Tracing mutations in an antibody against a clostridial anti-sigma factor antagonist

The starting design is an antibody Fv, a pair of heavy and light variable domains, that sits against helices and an adjoining loop of an anti-sigma factor antagonist from Clostridia. All structures and outcomes here are computed predictions, and none has been tested by experiment.

Target sequence: MLNIEKITEDGVLTVLLDGKLDTGTTPELSAAVENDAETAEKIIIDMENLKYISSAGLRLLLSLHKKMMPKEGLIIKNVNETNMEIFEFTGFADILNIE

Starting design: VH: EVKLVESGGGLVQPGGSLSLSCAASGFTFSDYLMTWVRQPPGKALEWLALITSEKFGETTEYSASVKGRFTISRDNSQSILYLQMNALRAEDSATYYCTRSKGPFTGFDYWGQGTTLTVSS VL: DIQMTQSPASLSVSVGETVTITCRATKNVDGFLAWYQQKQGRSPQLLVYAGDFLADGVPSRFSGSGSGTQFSLRINSLQSEDFGNYYCQHTFELPLTFGGGTKLEIK

In silico complex, binder last:
């Protein structure tokens, strides 16, 4: 399951993810941020409580990354060791902005 | 500047063996997934094999067309990628390219100039 | 194995025109698709990865699009240096299969 919390301040959308971002839950995140992403200048994805990300989840993060490129960008924070290895293995650790 | 230079191609009889090498420079070789891709004259590209970076254990994978006959390996201290080719067949005749990737999902971002293998009686 | 079907097999266009080349996968590849350009007598060069990300140094007149099983490479305002062969490749799972290619001839 995935729990999604959103905080918007001064054009920055912060999204707190708890659970798993997989094929079943990726549509929930996509729907949750669709309108906010249009108006935000910056998106922060906080993965502190995200246990797992699949290829579908990665595809959504890449889509948000591209959408935010003309603005202040997408930043991914607090990635656990397992998910960092997924970003590194797939080759996207150097493409995504991971803090 | 990233550079990949293949060598070792030539004329070999069916059933023969040949070893290809690829000298890499301009990047930290051990950090990258490396692959071999071939292209028969006038035909499409075919991925053959990959070997993962040092961090991910230098594990290898092969296409079905070459598995058991070809062996990919790397020497990270010299920045050289190898392809040992055994039991060669006429259909192995192609230009062989050394390629680099950040990972399997990001495509092959740098290619060598290729070395040509001809398998013929 | 995932098979990639490119169309058209060839086309002839004039400099300044816009070209679209398509690629269909036999299975959803989650947008992990690359495009390569190969000029005559040269090695391939990466143009696009992950469906719509432009590789470093590639002119902005190139763009990728698509999702699921259907993908396109678009070349706006075609230049004389753009002729050659174009290949798609899924990068979703092993084996990493290529399309059969599209030959672009400049009239």

Binder residues carry H: or L: for the heavy or light chain, and target residues have no prefix. Numbering runs sequentially along each chain and follows no antibody scheme.

The heavy chain covers the stretch from Glu88 to Phe92. H:Lys55 forms a salt bridge with Glu88, H:Phe56 rests on Glu88 and Phe89, and the CDR-H3 loop runs along Phe89 to Phe92. The light chain covers the helix from Ser55 to Lys66, with L:Phe32 and L:Phe53 providing much of the packing, and it also reaches Phe92 and Ile95.

The first mutant combines H:F105R and L:G51L. H:Phe105 lies against Thr90 and Phe92, with a backbone hydrogen bond to Thr90, while L:Gly51 has no lasting contact. For this binder, association with the target is predicted to be favored over the starting design, and both mutations are kept. H:Arg105 retains the packing without the hydrogen bond, L:Leu51 reaches Arg59, and L:Asp52 loses its salt bridge to Lys66. Leucine may help by covering the aliphatic part of Arg59, though its share cannot be separated.

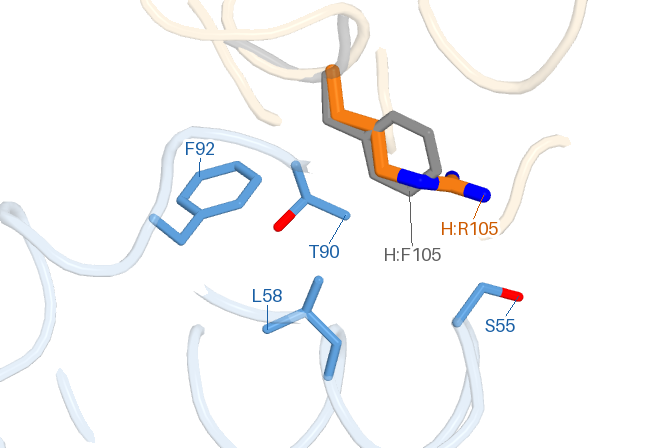
H:F105R near Ser55, Leu58, Thr90 and Phe92, with the old side chain in gray, the new one in orange and target residues in blue. Throughout, dashed lines are the polar contacts of just the one model drawn; the discussion ignores those that don't recur across predictions.

Next come H:R105N and H:F108A. The arginine touches Thr90 and Phe92, and H:Phe108 makes no steady contact. With this pair, the binder is expected to bind more tightly, making it the best design so far. H:Asn105 keeps the packing and restores the backbone bond to Thr90. H:Lys102 now meets Gly91 and L:Phe53 meets Met69, while L:Phe32 leaves Ser55. Either mutation might let CDR-H3 settle differently.

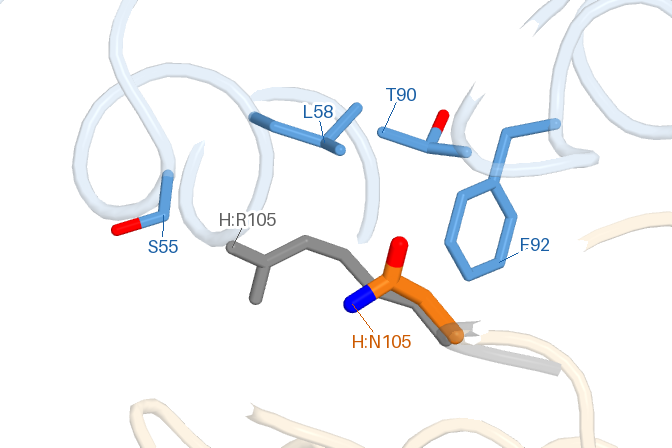
H:R105N beside Ser55, Leu58, Thr90 and Phe92.

H:G103F and H:P104Q alter the same loop. H:Gly103 grazes Phe89, Thr90 and Gly91, and H:Pro104 rests on the first two. The prediction is far worse than for the best design so far, and the pair is dropped. The mutant cannot be placed reliably on the target. Possibly the loop has no room for a ring at H:103, or needs a backbone shape that glycine adopts easily.

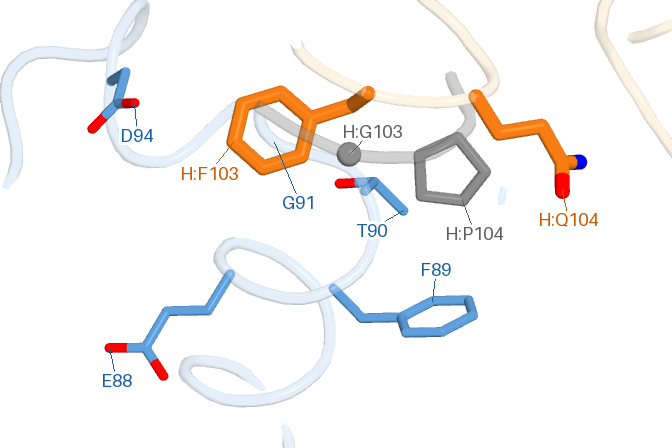
H:G103F and H:P104Q with Glu88, Phe89, Thr90, Gly91 and Asp94.

H:F56I replaces the ring on Glu88 and Phe89, and H:N105L replaces the asparagine on Thr90 and Phe92. Modelled association is strongly disfavored relative to the best design so far, so neither is kept. H:Leu105 preserves its predecessor's contacts and L:Phe32 gains Arg59, but H:Ile56 touches only Phe89. This suggests that a branched side chain covers the helix less well than a flat ring, although the leucine may also carry a cost.

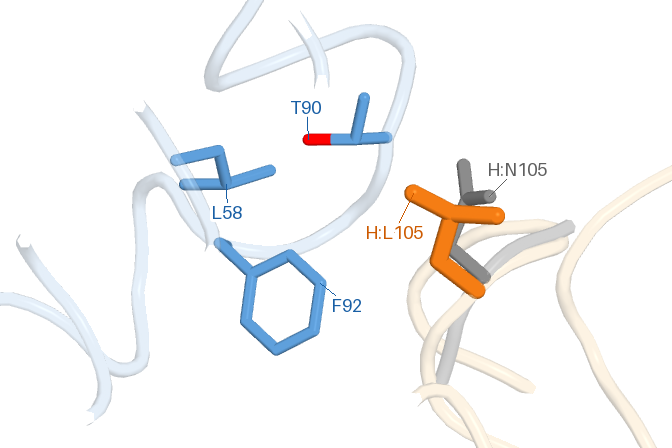
H:N105L next to Leu58, Thr90 and Phe92.

Another mutant carries H:E54K, H:P104L, H:N105R and H:T106S. H:Glu54 has no stable contact, H:Pro104 touches Phe89 and Thr90, H:Asn105 touches Thr90 and Phe92, and H:Thr106 touches Gly91 and Phe92. With these changes, tighter binding is expected, and all four are carried forward. H:Leu104 now bonds backbone to backbone with Phe89, and H:Arg105 and H:Ser106 both do so with Thr90. L:Asp30 and L:Phe32 gain packing against Ser55, while L:Phe53 loses Met69. The extended backbone pairing is a plausible cause, and lysine at H:54 may also suit the acidic patch around Glu88.

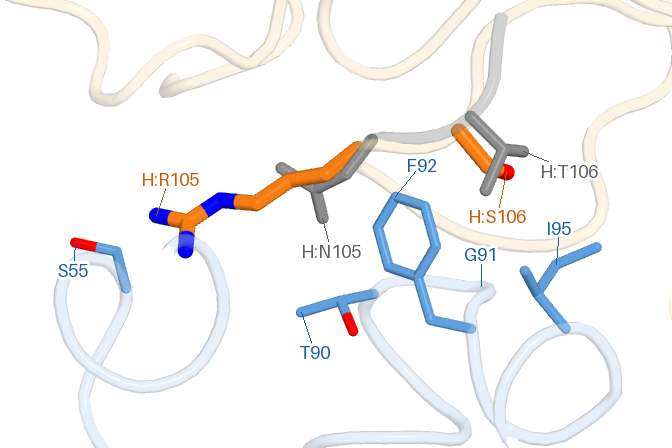
H:T106S and H:N105R among Ser55, Thr90, Gly91, Phe92 and Ile95.

In the light chain, L:F32L is paired with L:L51D. L:Phe32 at this stage spans Ser55, Leu58, Arg59, Leu62 and Phe92, and L:Leu51 leans on Arg59. Against the best design so far, the computed result is far worse, and the mutant is set aside. L:Leu32 reaches only Phe92, and H:Ser106 loses its hold on the target. L:Asp51 gains a salt bridge to Lys66 and L:Asn28 bonds to Arg59, but these polar contacts apparently cannot replace the lost packing.

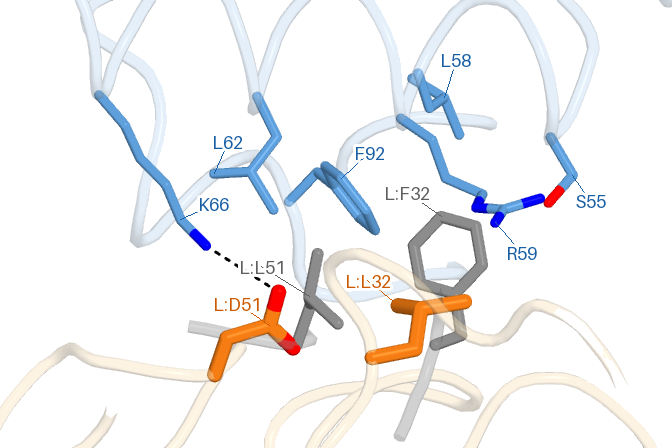
L:F32L and L:L51D with Ser55, Leu58, Arg59, Leu62, Lys66 and Phe92.

H:F56L and L:D52K change both chains. H:Phe56 now covers Glu85, Glu88 and Phe89, while L:Asp52 contacts Lys66 through packing and a backbone hydrogen bond. Predicted association is heavily disfavored, and the best design so far stands. With no dependable pose, there are no new contacts to read. Lysine near Arg59 and Lys66 would probably be repelled, and losing the ring may add to the penalty.

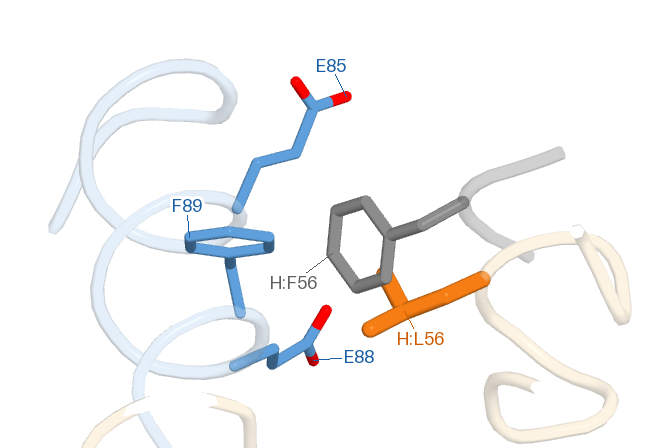
H:F56L beside Glu85, Glu88 and Phe89.

H:G103R and L:L51F replace the glycine that skims Glu88 through Gly91 and the leucine on Arg59. This binder is expected to bind far less tightly and is discarded. Its position on the target is uncertain. Crowding at H:103 would fit the earlier phenylalanine mutant, though a second mutation is present both times.

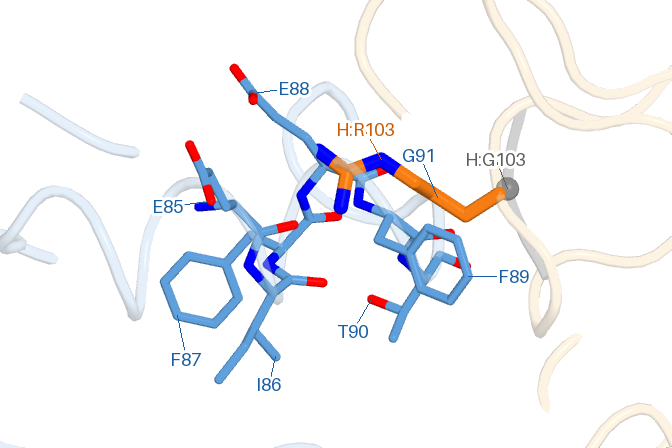
H:G103R laid onto the earlier design's pose, with target residues Glu85 through Gly91.

The next set is H:R105K, L:F32L, L:Y49I and L:A50P. All four original residues touch Phe92. In addition, H:Arg105 bonds to Thr90, L:Phe32 covers the helix, the framework residue L:Tyr49 meets Ile95, and the L:Ala50 backbone bonds to Arg59. The prediction comes out worse than the best design so far, which is retained. H:Lys105 keeps the arginine's contacts, but L:Leu32 loses the helix, L:Ile49 loses Phe92, and L:Pro50 loses the bond to Arg59. Thinner light-chain contact likely outweighs a new salt bridge from H:Lys102 to Asp94.

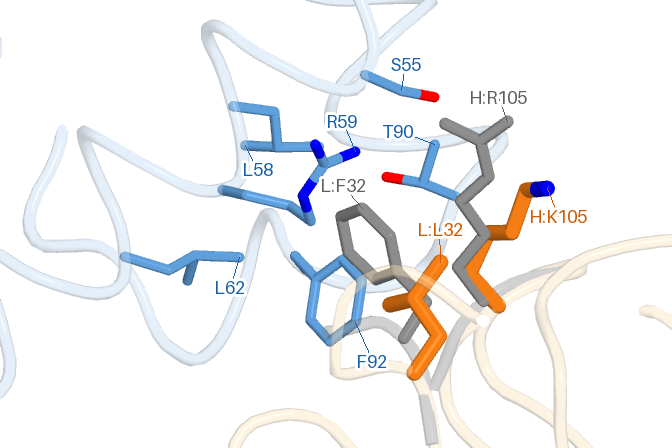
L:F32L and H:R105K with Ser55, Leu58, Arg59, Leu62, Thr90 and Phe92.

H:S106H comes with L:F53W. The serine bonds to Thr90 and lies against Gly91 and Phe92, and the phenylalanine touches Leu62, His65 and Lys66. Predicted association is roughly on par with the best design so far, and the pair is not adopted. L:Trp53 trades Leu62 for Met69 and Ile95. H:His106 keeps only the backbone bond, and H:Arg105 loses Phe92. Gains and losses may simply cancel.

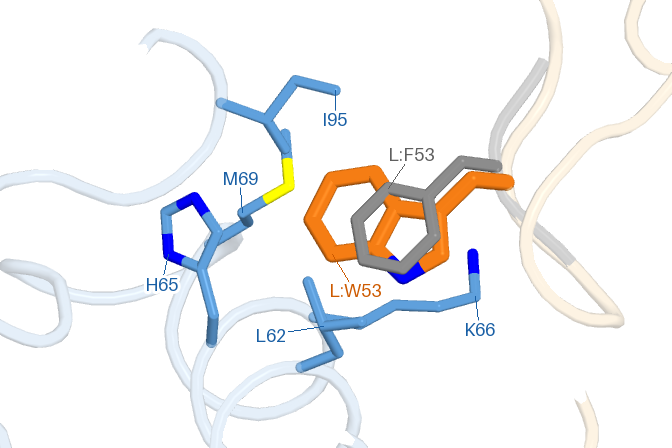
L:F53W among Leu62, His65, Lys66, Met69 and Ile95.

L:D30A, L:G31N, L:L51V and L:F53W are tried together. L:Asp30 hydrogen-bonds to Ser55, the L:Gly31 backbone bonds to Arg59, L:Leu51 rests on Arg59, and L:Phe53 covers Leu62, His65 and Lys66. Much weaker binding is expected, so none is kept. No trustworthy pose emerges. Since tryptophan seemed tolerated in the previous mutant, suspicion falls more on the changes around Ser55 and Arg59.

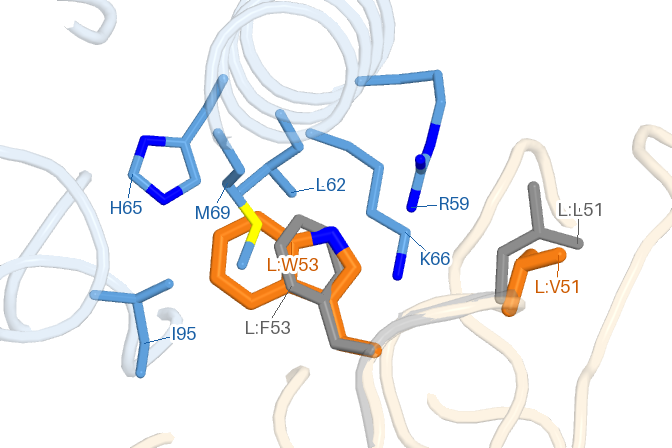
L:F53W and L:L51V laid onto the earlier design's pose, near Arg59, Leu62, His65, Lys66, Met69 and Ile95.

Another combination is H:F56P, H:S106G, L:F32R and L:F92P. The two rings at H:56 and L:32 cover their respective helices, H:Ser106 pairs with Thr90, and the binder's own L:Phe92 just brushes Ser55. The computed outcome falls far below the best design so far, and the set is rejected. The binding geometry is unresolved, but removing both rings and putting a positive charge near Arg59 are plausible causes.

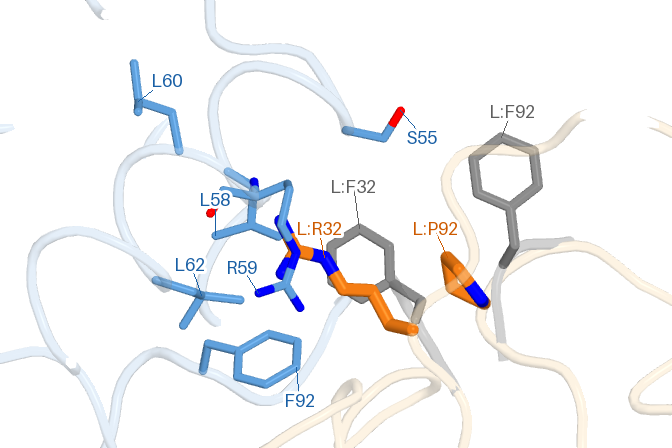
L:F32R and L:F92P laid onto the earlier design's pose, with the target's Ser55, Leu58, Arg59, Leu62 and Phe92.

H:G103R, H:S106G, L:G31L and L:F53I follow. The heavy-chain residues lie along the target around Thr90, L:Gly31 bonds to Arg59, and L:Phe53 sits on Leu62, His65 and Lys66. Association is predicted to be strongly disfavored, leaving the best design so far unchanged. The mutant has no reliable placement, so contacts cannot explain the result, although H:G103R also appeared in an earlier large loss.

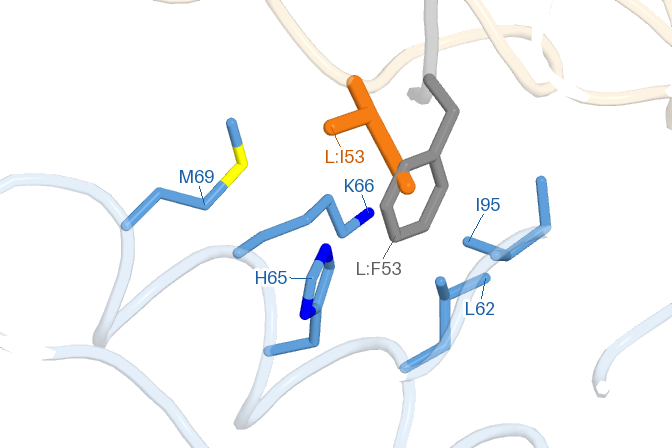
L:F53I beside Leu62, His65, Lys66, Met69 and Ile95.

H:K102Q and H:G103A change two residues with only glancing contacts, the lysine to Glu88, Gly91 and Ile95, and the glycine to Glu88 through Gly91. With these, the binder is expected to bind far less tightly, and both are dropped. H:Gln102 hydrogen-bonds to Asp94 and H:Ala103 meets Thr90, but H:Arg105 and H:Ser106 lose their backbone bonds to Thr90. Even a methyl group may disturb the pairing, though the glutamine could contribute.

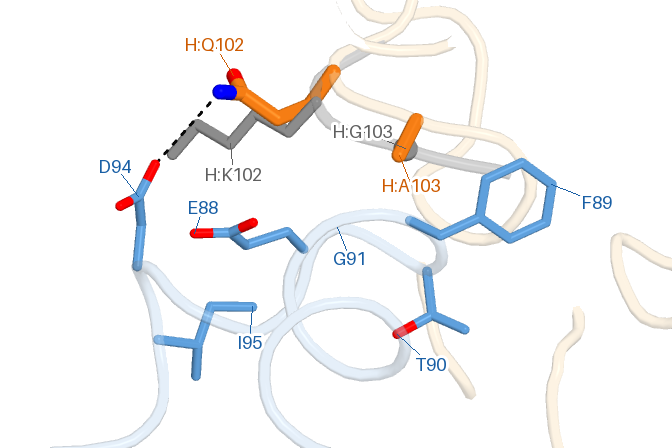
H:G103A and H:K102Q with Glu88 through Gly91, Asp94 and Ile95.

L:F32V and L:A50G shrink two residues that touch both Arg59 and Phe92, with the ring also covering Ser55, Leu58 and Leu62. Compared with the best design so far, the prediction is far worse, and neither is retained. L:Val32 has no persistent contact, L:Gly50 keeps its bond to Arg59 but leaves Phe92, and H:Ser106 leaves Phe92 too. New contacts elsewhere, including a salt bridge from H:Lys102 to Asp94, seem unable to offset the uncovered hydrophobic surface.

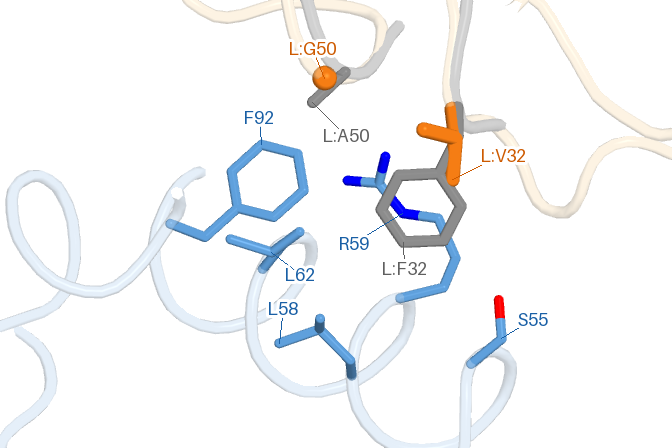
L:F32V and L:A50G with Ser55, Leu58, Arg59, Leu62 and Phe92.

The best design overall is the fifth mutant, which differs from the start by H:E54K, H:P104L, H:F105R, H:T106S, H:F108A and L:G51L. It is predicted to bind far better than the starting design, with a confidently modelled interface.

Final design: VH: EVKLVESGGGLVQPGGSLSLSCAASGFTFSDYLMTWVRQPPGKALEWLALITSKKFGETTEYSASVKGRFTISRDNSQSILYLQMNALRAEDSATYYCTRSKGLRSGADYWGQGTTLTVSS VL: DIQMTQSPASLSVSVGETVTITCRATKNVDGFLAWYQQKQGRSPQLLVYALDFLADGVPSRFSGSGSGTQFSLRINSLQSEDFGNYYCQHTFELPLTFGGGTKLEIK

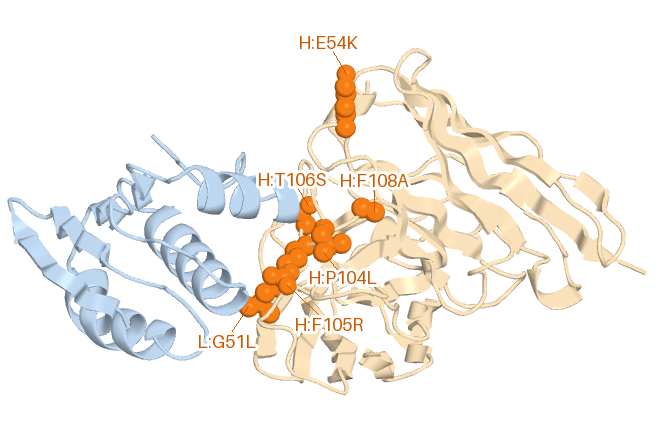
The final complex, with the target in pale blue, the binder in pale orange and side chains that differ from the start as orange spheres.

The predictions favor a binder that pairs the backbone of H:104 to H:106 with Phe89 and Thr90. Leucine, arginine and serine serve there, although several side chains at H:105 make the same bond. Glycine appears preferred at H:103, since every mutant replacing it fares far worse, always alongside other mutations.

They also favor broad aromatic packing: L:Phe32 across Leu58, Leu62 and Phe92, L:Tyr49 on Phe92 and Ile95, H:Phe56 on Phe89, and phenylalanine or perhaps tryptophan at L:53. Around these, the favored design keeps H:Lys55 opposite Glu88, L:Asp30 at Ser55, L:Asp52 by Lys66, and L:Gly31, L:Ala50 and L:Leu51 around Arg59. The predictions argue against shrinking the rings, adding bulk at H:103, placing positive charge near Arg59 and Lys66, or trading central packing and backbone bonds for salt bridges at the rim.